Designing a minibinder against a pectinesterase inhibitor domain-containing protein from Zingiberales

Target sequence, possibly a single domain of the protein: MKPLLYLYLAIFLSAPYAVPAAVQQQTCGSPATVEDACKAVVDTEPAVAYDFCVSSLGAATSLVKPSDLHELAATAVRLAVSHATATESKIEELMDLEDDATVKSCFNTCLDVYSDAADRLRNALDNLSARLYQKAMAQLDGAMDAPDKCEEAFKEAKGSFPLASMDKDFGRLASIAHGIIVSIE

Starting binder, 70 residues: DLEEEMKKKLEVIKDSDNKELFLEAVAIYALLLLSLKSGDLDYEEAMKLFEEHMEEIEEAIEEAKRRRRR

The site is almost entirely helical. Target residues F52, A59, A60, L63, V64 and L79 offer a nonpolar surface to binder helix 2, with R78, S82 and H83 alongside. Target A86, K90 and E93 face binder helix 3, while target S165, M166 and D169 meet the loop between the two binder helices.

All structures and changes in binding described here come from computation, not experiment. Each candidate is compared with the parent sequence, meaning the best design up to that point, and all replacements are in the binder.

1. L23E is superior by the score and is carried forward. The leucine, in helix 2, lies against target V64 and R78. Glutamate keeps both contacts and adds a salt bridge to R78, which probably explains the gain: its methylene groups can still pack while its carboxylate pairs with the arginine. Elsewhere, binder K19 forms a salt bridge with target E71, and binder V26 and E45 reach target V64 and E93, respectively.

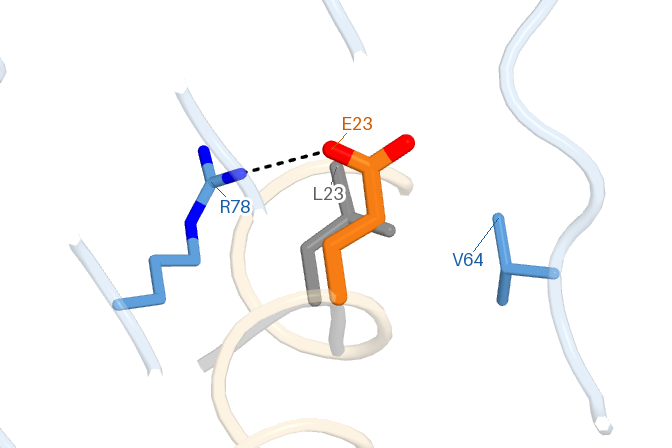
L23E beside target V64 and R78, with the old side chain in gray, the new one in orange and target residues in blue. In every panel, a dashed line is a polar contact in that particular model; the text follows the consensus of the predictions, so the two can differ.

2. D40S is predicted to be very harmful. In the parent sequence, this loop aspartate hydrogen-bonds to target S165 and rests on M166, although it sits near the like charge of D169. Serine removes that repulsion, yet the binder can no longer be placed with confidence. The shorter, neutral side chain may be unable to anchor the loop.

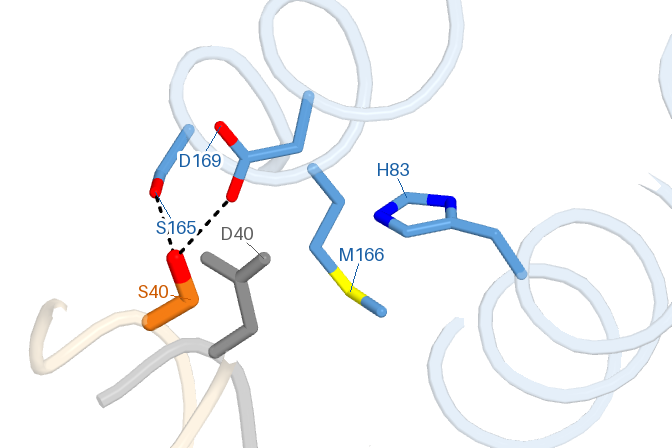
D40S with target H83, S165, M166 and D169.

3. E45K is far inferior by the score. The helix 3 glutamate lies between target K90 and E93, forming a salt bridge with the lysine. Reversing its charge could favor E93 but would oppose K90, and no reliable binding arrangement emerges. The pairing with K90 appears to matter more.

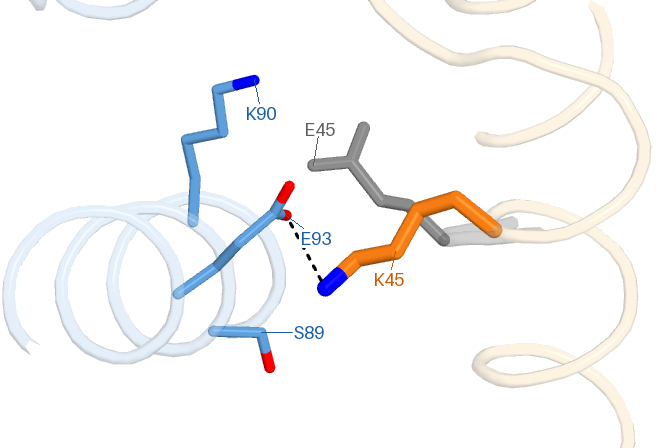
E45K near target S89, K90 and E93.

4. Together, A27T/L34H are predicted to do great harm. In helix 2, A27 meets target R78, and L34 meets target S56 and A59. Threonine adds a branch where there was only a methyl group, and histidine brings a polar ring to a largely nonpolar patch. Either could be responsible, and the modelled complex is too uncertain to show new contacts.

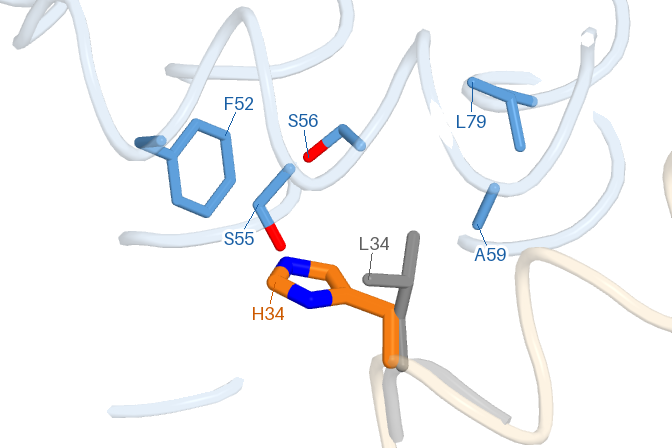
L34H with target F52, S55, S56, A59 and L79.

5. L31N/H53Q is predicted to be helpful, and both replacements enter the parent sequence. Asparagine in helix 2 preserves the leucine's packing against target S82 and H83, and adds hydrogen bonds to both side chains and to the S82 backbone. Binder position 53, in helix 3, only grazes target T85 before and after. The new hydrogen bonds are the likelier cause, but neither replacement is tested alone.

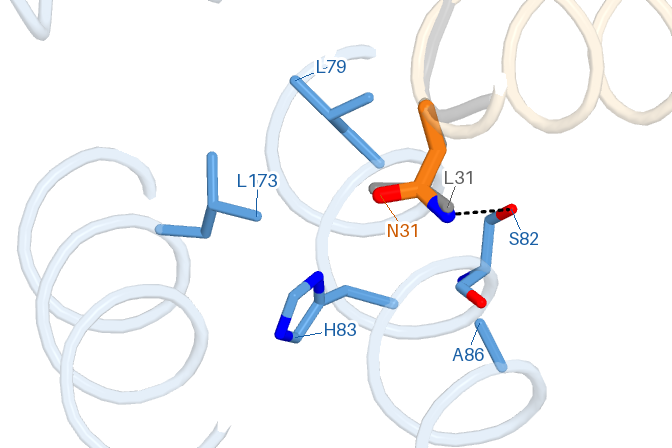
L31N among target L79, S82, H83, A86 and L173.

6. The candidate carrying A27Q/D40H is far inferior by the score. Glutamine retains the contact with target R78 and hydrogen-bonds to the backbone of target A60, but binder E23 stops packing against R78. Histidine stays on target M166 and trades the hydrogen bond with S165 for one with D169. The new bonds seem not to repay what is disturbed, though the cost cannot be divided between the replacements.

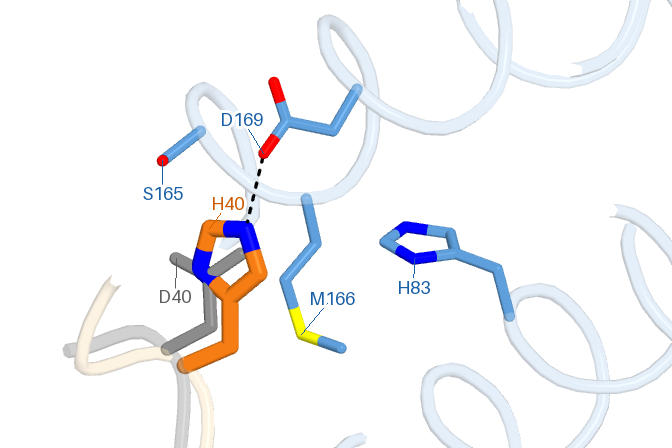
D40H with target H83, S165, M166 and D169.

7. N31G is predicted to be harmful. Glycine gives up the hydrogen bonds and packing with target S82 and H83, leaving only marginal contact with L79 and S82. Binder L34 also loses target A59. The vacated space and glycine's low helix propensity probably both contribute.

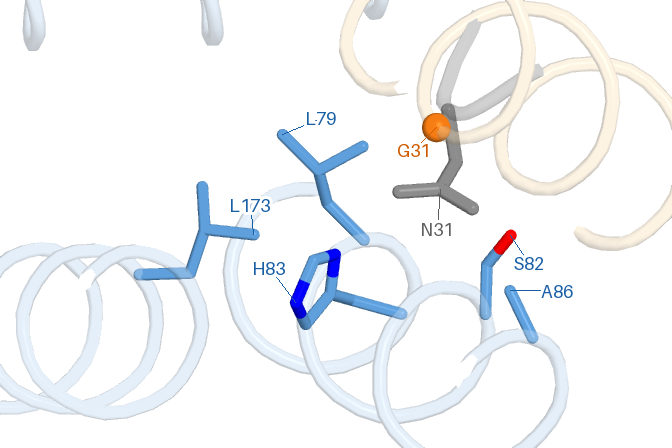
N31G among target L79, S82, H83, A86 and L173.

8. K19R leaves the score essentially unchanged and is not retained. In the current parent sequence, this helix 2 lysine only brushes target E71, and arginine makes similarly faint contact with target V64. A charge-preserving replacement at the rim plausibly has little to alter.

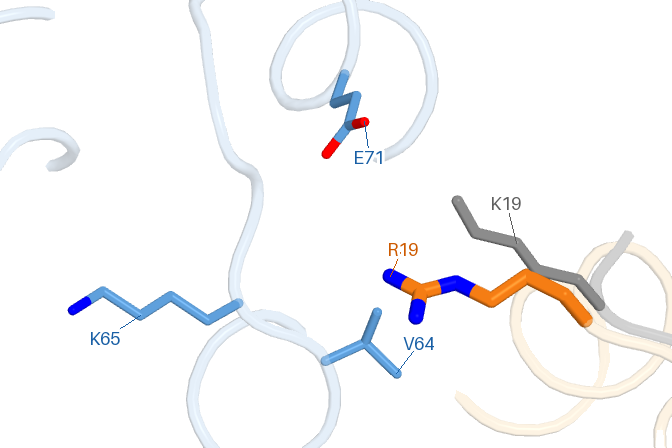
K19R near target V64, K65 and E71.

9. N31I/S35M is superior by the score and becomes the parent sequence. Isoleucine forfeits the asparagine's hydrogen bonds but packs against target L79 as well as S82 and H83. One turn along helix 2, the serine scarcely reaches target H83, whereas methionine lies across H83, A86 and M166. Binder L34 shifts from target S56 and A59 to F52. Broader nonpolar packing appears to outweigh the lost bonds, with the credit belonging to the pair.

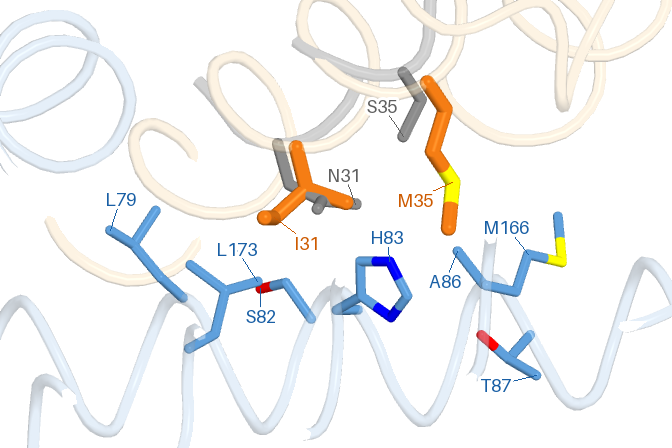
N31I/S35M with target L79, S82, H83, A86, T87, M166 and L173.

10. Y29A/A30M is predicted to be very harmful. Removing the tyrosine ring from helix 2 ends its contact with target L63. Methionine, despite its bulk, packs only against target A59 and A60, which alanine already reaches, and binder L49 loses target A86. Lost aromatic packing, crowding at position 30, or both could explain the result.

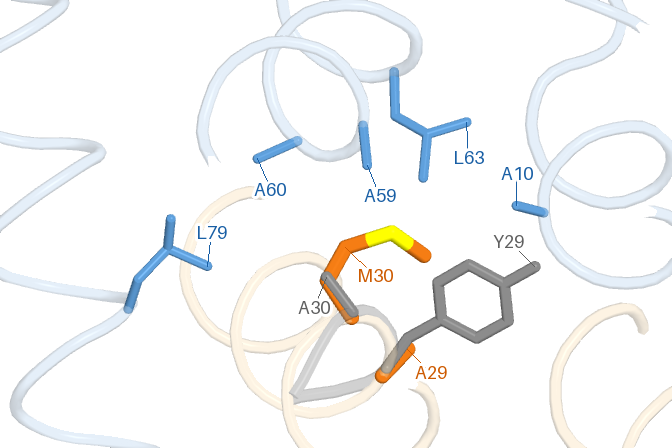
Y29A/A30M with target A10, A59, A60, L63 and L79, the old binder being superposed on the new pose.

11. By the score, L33A is inferior. Neither side chain at this helix 2 position makes persistent contact with the target, so the interface contacts do not explain the loss. The leucine may support the binder's own fold.

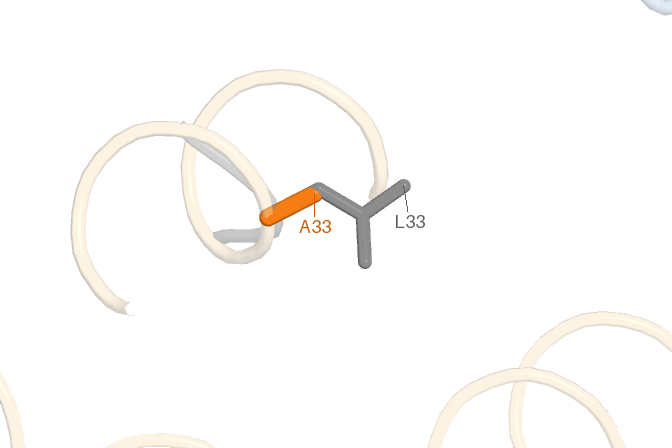
L33A, with no target residue close enough to be drawn.

12. L49F is predicted to be harmless but no real improvement, so leucine stays. The helix 3 leucine rests on target A86 and S89, and phenylalanine adds T85. Binder L41 and E45 also gain packing against target K90, and binder K48 forms a salt bridge with target E93. There seems to be room for a ring here, but additional contacts need not mean stronger predicted binding.

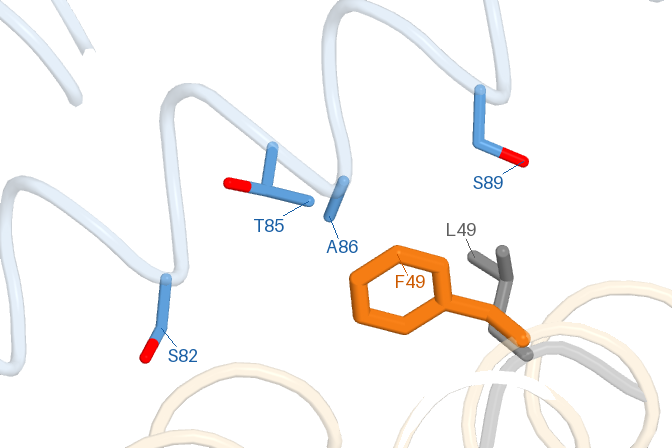
L49F beside target S82, T85, A86 and S89.

13. E23V/L49I proves inferior by the score. Valine keeps target V64 but loses both the packing and the salt bridge with R78. Isoleucine keeps target S89 but loses A86. Binder V26 and Y29 also part from target V64 and L63, respectively. A cost for losing the salt bridge would agree with candidate 1, although either β-branched residue may fit its helix poorly.

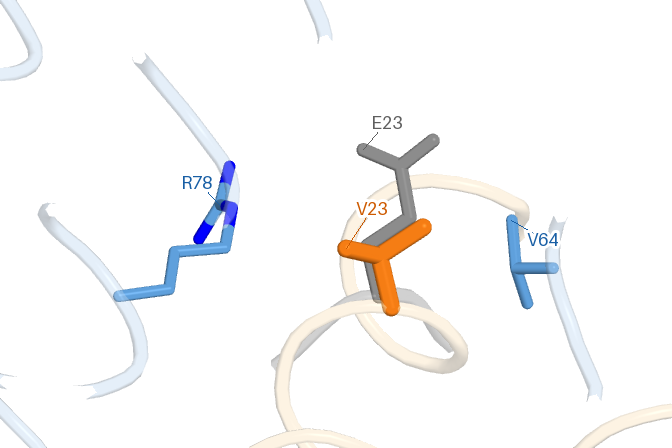
E23V beside target V64 and R78.

14. R70Q is neutral by the score and is not kept. The binder's last residue has no stable target contact as either arginine or glutamine, consistent with the lack of effect.

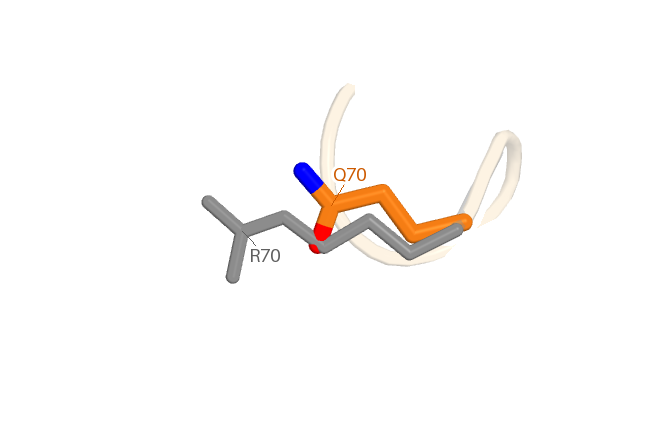
R70Q, with no target residue near enough to appear.

15. D40Y is predicted to be strongly harmful. Tyrosine preserves the loop's backbone hydrogen bond to target K90, packs against target S165, M166 and D169, and hydrogen-bonds to D169 and the S165 backbone. The aspartate's bond to the S165 side chain disappears, and binder L34 moves from target F52 to S56. The contacts alone hardly explain so large a loss, but together with candidates 2 and 6 it suggests that the loop depends on aspartate's particular geometry or charge.

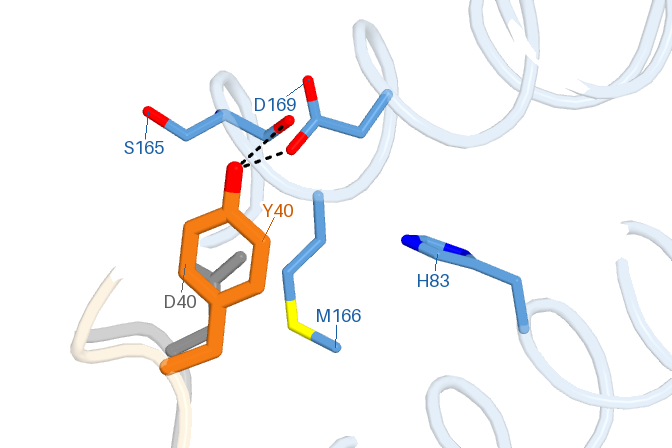
D40Y with target H83, S165, M166 and D169.

The best design is candidate 9, which carries L23E/L31I/S35M/H53Q relative to the starting binder and is far superior to it by the score. Its interface is predicted with confidence.

Final sequence: DLEEEMKKKLEVIKDSDNKELFEEAVAIYAILLLMLKSGDLDYEEAMKLFEEQMEEIEEAIEEAKRRRRR

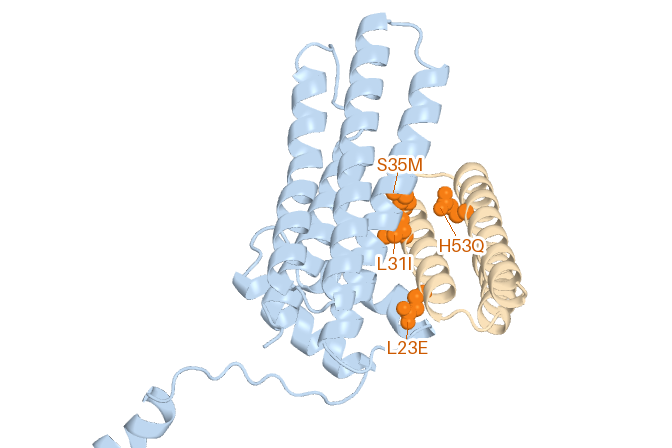
The final complex, with the target in pale blue, the binder in pale orange and the side chains that differ from the start as orange spheres.

The predictions favor a binder whose helix 2 presents a continuous nonpolar face. Binder F22, V26 and Y29 cover target L63 and V64, and binder L34 meets target F52. Binder I31 and M35 together fill the surface formed by target L79, S82, H83, A86 and M166. Asparagine is also accommodated at position 31, whereas glycine is disfavored. Alanine is the safest choice at binder positions 27 and 30, although larger residues there are tested only alongside other replacements. Binder L33 is worth keeping even without a steady target contact.

Around this face, the predictions favor acidic binder residues: E23 for target R78, E45 for target K90, and D40 for target S165. Binder position 49 accepts leucine or phenylalanine against target A86 and S89. The changes to avoid are trimming the large side chains of helix 2, reversing the charge at position 45, and replacing D40, even when a nearby like charge makes such a replacement look attractive.